The starting design is a 94-residue minibinder of three helices, set against a DUF3656 domain-containing protein from Salmonella enterica. It lies across the target's strands and the loops at their ends. Every structure and outcome here is a computed prediction of the interface, untested by experiment.

Target sequence: RNRVQNWQHSLEKSSSERRVAGDIMLGGWQEQLILTLSSEDGVCITHPLDGVFEEANNSEKAVNNLKAGLAKLGQTPYYARDMQVTLPAALFVPNSLLNQFRREAIDMLDAARLAHYQRGRRKPVVQPAPVNPQ

Starting design: SPPLTPEEKERRREARKENIRQFRKFLAKLLKNPKFNPKETLEELQKIYMKRYRKLQKNEGDEEELQEAKEIIEILAEFIEEVEEEEEREEEEQ

The two are predicted to dock like this:
């Protein structure tokens, strides 16, 4: 029996299961949602979704449903680290549309990260810029 | 299709103003979040709204939607300029 082969397979599985932290901000209004994603390696994308969204009766539950739907990252290399929802009202988004919205944004992030790694080996320097609220 | 009543026109104008206010709040929160690159995100948003504006112009879209997209583009240009000015000031203080 060859123990060395078992160790190699275990290491490969462990390596392939590493997750990348993702930070999520959802903004917009009743006619357009804007999803921004940022991975821990500094890559960002912004993805819009046009629609007509009704206000939900229970705002806390509706926001939690949005957060839960956007955090369904189990089939992706990411996990949700930070989640912020900034909307004028708690909006109802059908689950099928929310799932499609999330998948499209993840595809964009995957593509942006691939392009980033192919062109550069250095991590981006993230400089906090002071916000001028004028 | 029937023309909008004066009351419907006013409601749409007020909705645009509220949407603009909420967009400014979203940008303010985004720019305070250190996990996002402010200039890159603002430029991506500007591309999104420029594309929307061109589509509305081409399709003779609703006047309030067109004005909304134009105002958002202008707001984004303001914030991009402010970020660039702050970056220049920080470089000079090095």
């Amino acid at each position: 029996r060859n123990r060395v082969q078992n160790w190699q397979h275990s290491l490969e599985k462990s390596s392939s299961e590493r997750r990348v932290a993702g930070d999520i901000m959802l903004g917009g209004w009743q006619e357009q949602l804007i999803l921004t994603l940022s991975s821990e390696d500094g890559v960002c994308i912004t993805h819009p979704l046009d629609g007509v969204f009704e206000e939900a009766n229970n705002s806390e539950k509706a926001v939690n449903n949005l957060k839960a739907g956007l955090a369904k990252l189990g089939q992706t290399p990411y996990y949700a680290r930070d989640m912020q929802v900034t909307l004028p009202a708690a909006l109802f988004v059908p689950n099928s549309l929310l799932n499609q919205f999330r998948r499209e944004a993840i595809d964009m992030l995957d593509a942006a990260r691939l392009a980033h790694y192919q062109r550069g080996r250095r991590k981006p320097v993230v400089q906090p810029a002071p916000v001028n609220p004028q | 299709s029937p023309p909008l009543t004066p009351e419907e026109k006013e409601r749409r104008r007020e909705a645009r103003k509220e949407n603009i206010r909420q967009f400014r709040k979203f940008l303010a929160k985004l720019l305070k979040n250190p996990k996002f690159n402010p200039k890159e995100t603002l430029e991506e948003l500007q591309k999104i709204y420029m594309k929307r504006y061109r589509k509305l112009q081409k399709n003779e879209g609703d006047e309030e939607e067109l004005q909304e997209a134009k105002e958002i583009i202008e707001i984004l240009a303001e914030f991009i300029e402010e970020v660039e000015e702050e970056e220049e000031r920080e470089e000079e203080e090095q």

From the binder's first helix, Phe23 rests on target Trp29, and Phe26 on target Met25, Gly27 and Ile34. In the following loop, Phe36 covers target Asp23, Met25, Thr36, Leu37 and Ser38. The second helix places Leu45 and Tyr49 against target Ile34, and the third brings Ile72 to target Trp29. Each step mutates the working design, the best binder so far, and is judged against it. Residues are numbered sequentially along each chain.

Q: What does L31F do in the binder's first helix?

A: It is predicted to weaken binding. Leu31 has no steady contact with the target, yet with phenylalanine there the binder has no reliable placement. Lost contacts cannot explain this, though the larger ring may crowd the binder's own packing. The starting design stays.

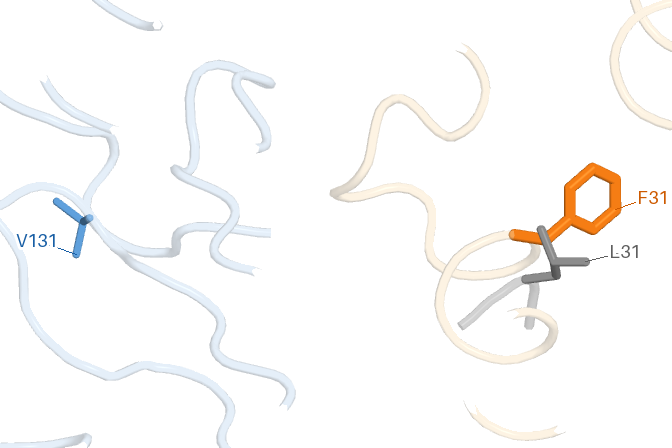
L31F near target Val131, with the old side chain gray, the new one orange and target residues blue. Each close-up shows one of several predicted models, with close polar atoms joined by dashes; the text follows the consensus of the predictions, so the two can differ.

Q: How does E90D, near the end of the third helix, fare?

A: Predicted affinity is about the same. The mutation shortens the side chain while keeping its negative charge, and neither form holds a contact with the target. Glu90 is retained.

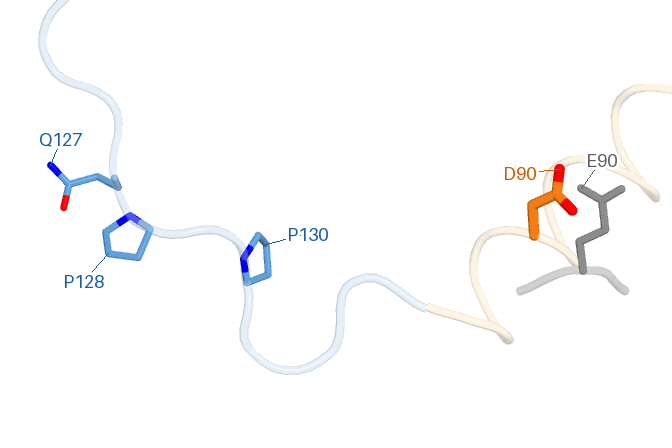
E90D with target Gln127, Pro128 and Pro130.

Q: What follows from F36L in the loop after the first helix?

A: The variant is predicted to bind more weakly. Phe36 spreads over five target residues, including Met25 and Thr36, whereas the leucine variant has no dependable pose. Leucine is also hydrophobic, but probably lacks the broad, flat face needed to cover this patch. Phe36 stays.

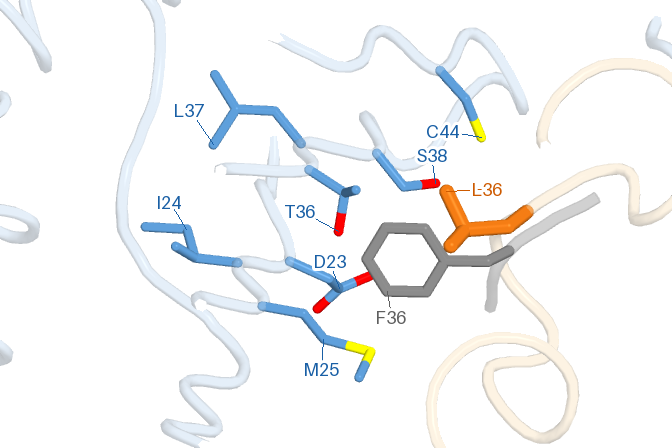
F36L, overlaid on the earlier pose, with target Asp23, Met25, Thr36, Ser38 and their neighbors.

Q: What is the effect of E44R in the second helix?

A: It is expected to hurt. Binder Glu44 lies against target Ile45 and Thr46, hydrogen bonding to Thr46, backbone included. With arginine, the binder's position becomes uncertain. Arginine donates hydrogen bonds where glutamate accepts them, so it likely cannot serve the same partners. The mutation is dropped.

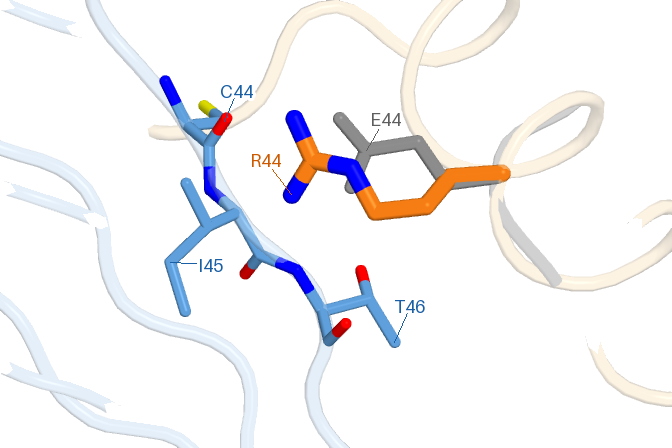
E44R, overlaid on the earlier pose, with target Cys44, Ile45 and Thr46.

Q: And L45K, one position along?

A: This is predicted to destabilize the complex. Leu45 sits against target Ile34 and Thr46, and no convincing pose emerges with lysine. A plausible reason is the cost of pushing a charge, which prefers water, onto a largely nonpolar surface. The working design is unchanged.

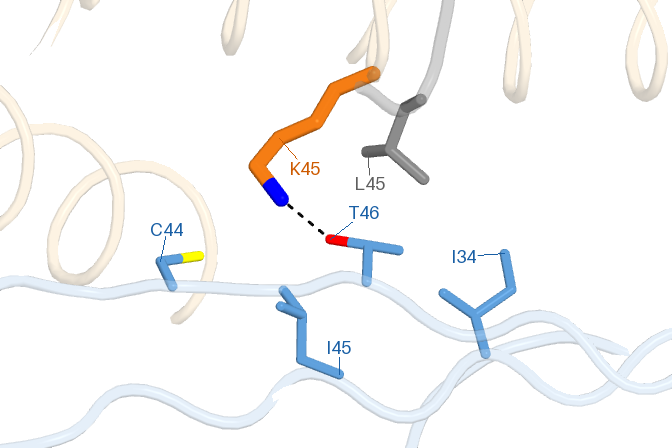
L45K with target Ile34, Cys44, Ile45 and Thr46.

Q: What does E68Q do in the third helix?

A: Predicted affinity rises sharply. Glu68 only grazes target Trp29, and Gln68 shows no steady contact in this model. The binder shifts, taking its Lys35 away from the like-charged target Arg81 and its Phe36 off target Leu37.

No new contact accounts for the gain. Glutamine keeps the size of glutamate without the charge, so it may ease repulsion from target Glu31, which already has binder Glu65 close by. E68Q enters the working design.

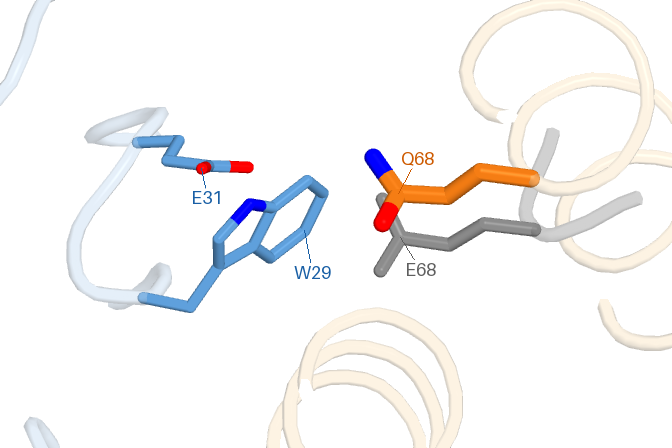
E68Q with target Trp29 and Glu31.

Q: How does the design respond to N19L in the first helix?

A: It is predicted to bind much more weakly. Asn19 touched target Trp29 at the start but has no steady contact in the shifted pose, and the leucine variant cannot be placed with confidence. The contacts leave this large loss unexplained, although the site may prefer a compact polar group. Asn19 stays.

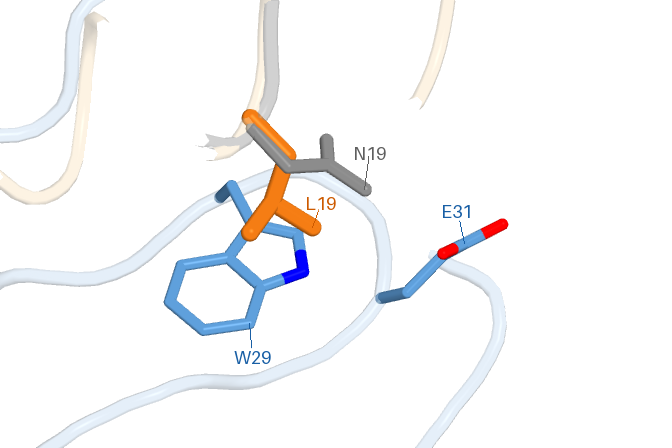
N19L, overlaid on the earlier pose, with target Trp29 and Glu31.

Q: What happens with L30I/L45I, in the first and second helices?

A: The pair is predicted to boost binding. Leu30 has no steady contact in the working design, while Ile30 reaches target Met25. Leu45 only brushes target Ile34 and Thr46, while binder Ile45 settles onto Ile34. The pose shifts, adding contacts from binder Gln22 to target Leu87 and from binder Phe26 to target Leu26 and Thr86.

Isoleucine is as nonpolar as leucine but branches closer to the backbone, which may fit these strands more snugly. Neither mutation is tested alone, so the credit cannot be divided. Both are carried forward.

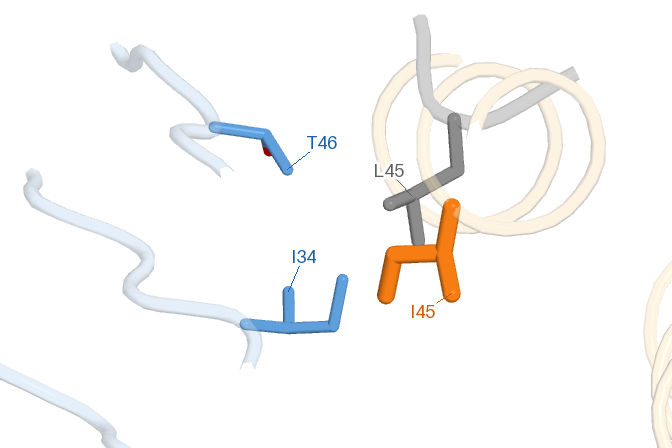
L45I with target Ile34 and Thr46.

Q: What comes of Q22F/R52Y, also in the first and second helices?

A: Predicted affinity falls steeply, and the binder adopts a different pose. Gln22 lies on target Leu87 and Pro88, whereas Phe22 meets target Gln84. Arg52 skims target Glu31 and Gln32, whereas Tyr52 presses on target Gly28 and Ile34 and hydrogen bonds to the backbone of Gly28 and Trp29.

Those new contacts presumably fail to repay the loss of the earlier arrangement. Either ring could be responsible, and neither is kept.

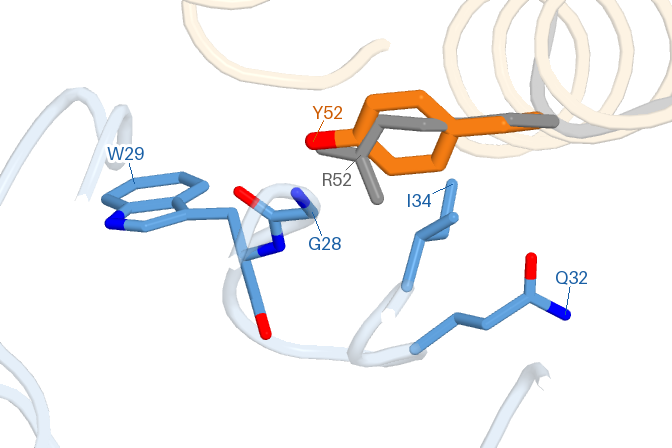
R52Y with target Gly28, Trp29, Gln32 and Ile34, the old binder overlaid on the new pose.

Q: What does Q68Y do in the third helix?

A: It is predicted to destabilize the complex greatly. In the current pose, Gln68 rests on target Trp29. Tyr68 instead hydrogen bonds to the backbone of target Thr86, with the binder docked differently. Being uncharged is evidently not enough here, and the ring may be too bulky for the space beside Trp29. Gln68 stays.

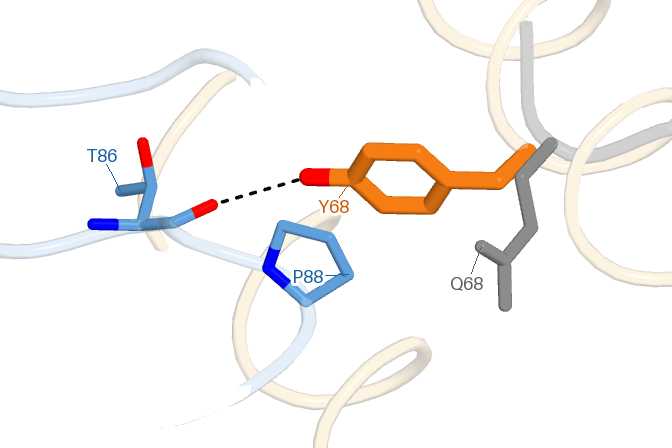
Q68Y with target Thr86 and Pro88, the old binder overlaid on the new pose.

Q: How does E18K/K35R, in the first helix and the loop, compare?

A: Predicted binding is essentially level. Lys18 keeps the contact Glu18 makes with target Pro88 and adds a hydrogen bond to its backbone. Arg35 touches target Asp23 and Arg81, but lacks the salt bridges Lys35 makes to target Asp23 and Asp82 and its backbone hydrogen bond with target Ser38.

Elsewhere, binder Asn33 bonds to target Asp23, binder Arg52 pairs with target Asp50 and binder Ile48 meets target Thr46, while binder Lys29 leaves target Met25. Gains and losses may cancel. The pair is not adopted.

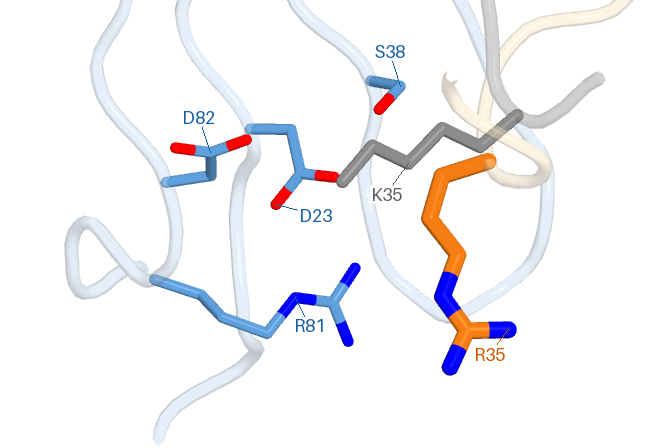
K35R with target Asp23, Ser38, Arg81 and Asp82.

Q: What about I20M in the first helix?

A: It is predicted to diminish binding. Neither side chain makes steady contact with the target, yet the pose is different. The cause is unclear, though flexible methionine may brace the binder's helices less well than branched isoleucine. Ile20 is retained.

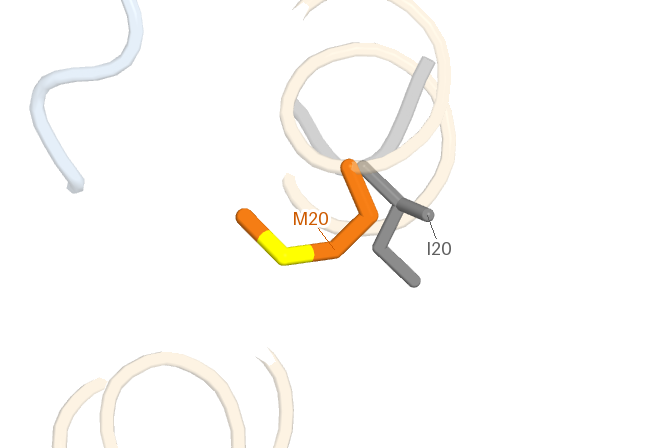
I20M, the old binder overlaid on the new pose, with no target residue close enough to draw.

Q: What does E18M do in the same helix?

A: It is expected to hurt. Met18 lies on target Pro88 just as Glu18 does, and binder Ile48 gains a contact with target Thr46, so the contacts do not explain the decline. Since lysine was tolerated as part of a pair, this position may simply prefer a charged, water-friendly tip. Glu18 stays.

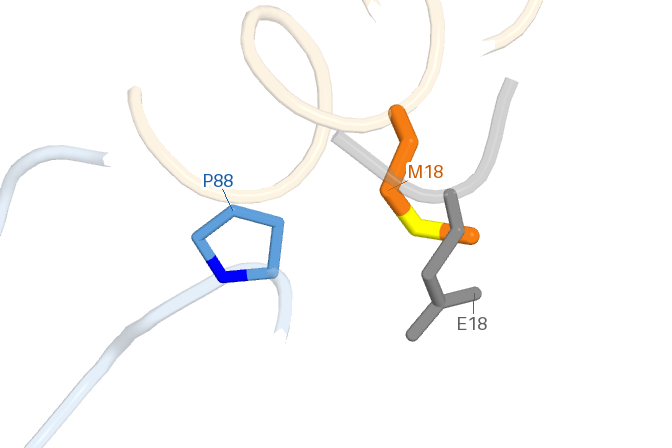
E18M with target Pro88.

Q: How does F23S, further along the first helix, turn out?

A: Predicted affinity hardly moves. Phe23 lies against target Trp29, while the small Ser23 only grazes target Gly28. Binder Tyr49 loses its packing against target Gln32, but binder Arg52 now contacts Trp29, perhaps making up for the missing ring. With no advantage to serine, Phe23 remains.

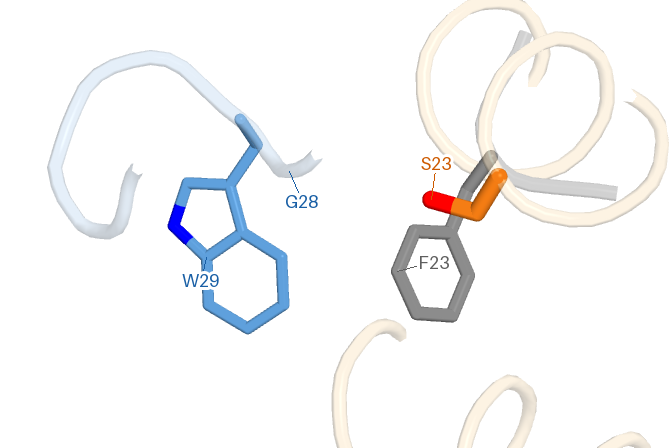
F23S with target Gly28 and Trp29.

Q: What is the result of L31A in the first helix?

A: The variant is predicted to bind more tightly. Like leucine, alanine makes no steady target contact, but binder Phe23 now reaches target Ile34. Given the predicted loss with phenylalanine at this position, a small, helix-favoring residue may let the binder settle better. L31A joins the working design.

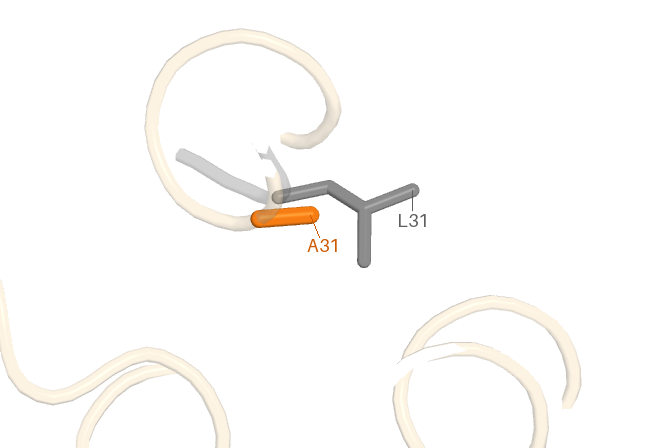
L31A, with no target residue close enough to draw.

Q: What does A15Q do earlier in that helix?

A: It leaves predicted binding about where it was. Ala15 holds no contact, while the longer Gln15 reaches target Gln30, and binder Arg52 forms a salt bridge with target Asp50. These additions probably lie too near the rim to matter much. Ala15 is kept.

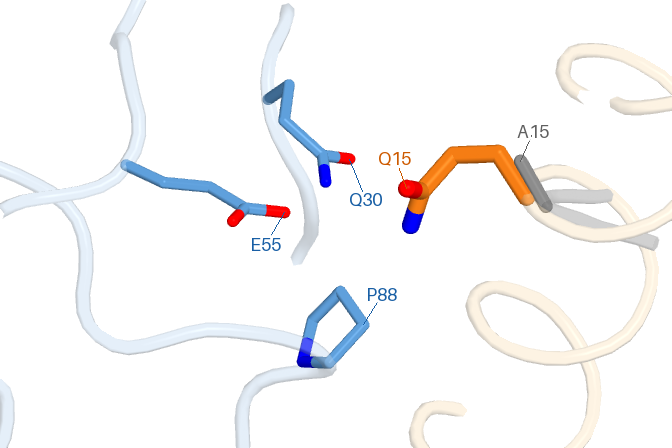
A15Q with target Gln30, Glu55 and Pro88.

Q: And K55R in the second helix?

A: Little change in affinity is predicted. Lys55 scarcely reaches target Asp50, whereas Arg55 forms a salt bridge with it, as does binder Arg52. Exposed charges are already well served by water, which may be why pairing them adds so little. Lys55 stays.

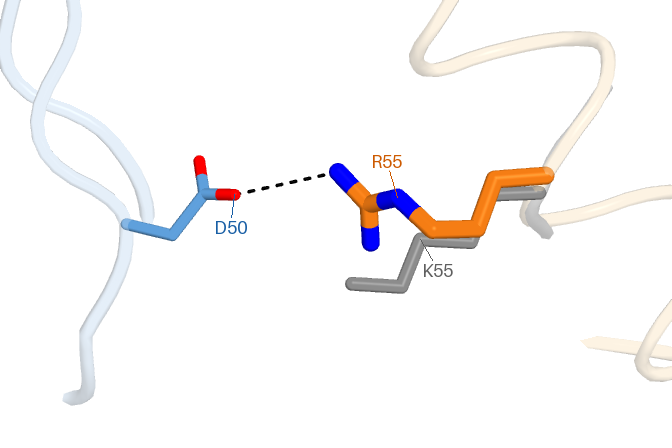
K55R with target Asp50.

Q: What follows from K35L/F36L in the loop?

A: Predicted affinity falls. Leu35 gives up the salt bridge to target Asp23 and the backbone hydrogen bond with target Ser38. Leu36 only skims target Met25, Ser38 and Cys44, where Phe36 packs against all three as well as Asp23 and Thr36. Binder Asn37 also leaves target Cys44, and binder Tyr49 trades its hydrogen bond to target Gln32 for one to the Trp29 backbone.

A few new contacts elsewhere, such as binder Lys25 on target Thr86, apparently do not compensate. F36L alone was predicted to hurt earlier, so the share due to K35L is unknown. Neither is kept.

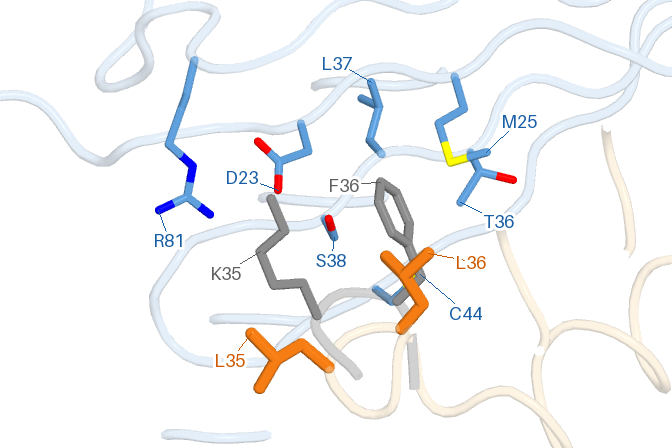
K35L/F36L with target Asp23, Met25, Thr36, Ser38, Cys44 and their neighbors.

The best design overall carries L30I/L31A/L45I/E68Q. It is predicted to bind much more tightly than the starting design, with a confidently modelled interface.

Final design: SPPLTPEEKERRREARKENIRQFRKFLAKIAKNPKFNPKETLEEIQKIYMKRYRKLQKNEGDEEELQQAKEIIEILAEFIEEVEEEEEREEEEQ

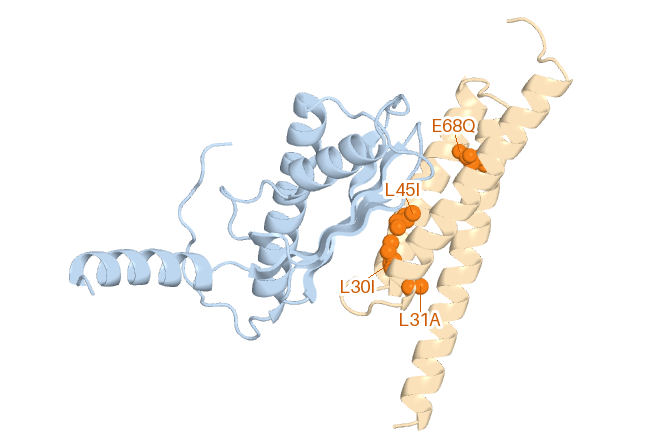
The final complex, with the target pale blue, the binder pale orange and the mutated side chains as orange spheres.

The predictions favor a binder that covers target Met25, Ile34 and Trp29 with well-fitted nonpolar side chains. Binder Phe26 spans the first two, with Ile45, Ile48 and Tyr49 also on Ile34, while Tyr49 and Ile72 flank Trp29. Phe23 adds contacts but seems replaceable. Position 36 wants a broad aromatic ring, position 45 a branched hydrophobic residue, and position 68 a neutral, moderately sized one such as glutamine. Off the interface, alanine is favored at 31 and isoleucine at 20.

Polar groups line the edges of the modelled site. Binder Lys35 pairs with target Asp23, Lys29 bonds to target Gln84 and Thr86, Asn37 to the target Gly42 backbone, and Tyr49 to target Gln32. Binder Glu18, Asn19 and Gln22 rest on target Pro88.

The predictions argue against arginine at binder position 44, lysine at 45, leucine at 36, hydrophobic replacements at 18 or 19, and aromatic rings at 31, at 68, or at 22 and 52 together. Extra salt bridges to target Asp50 bring no clear predicted gain.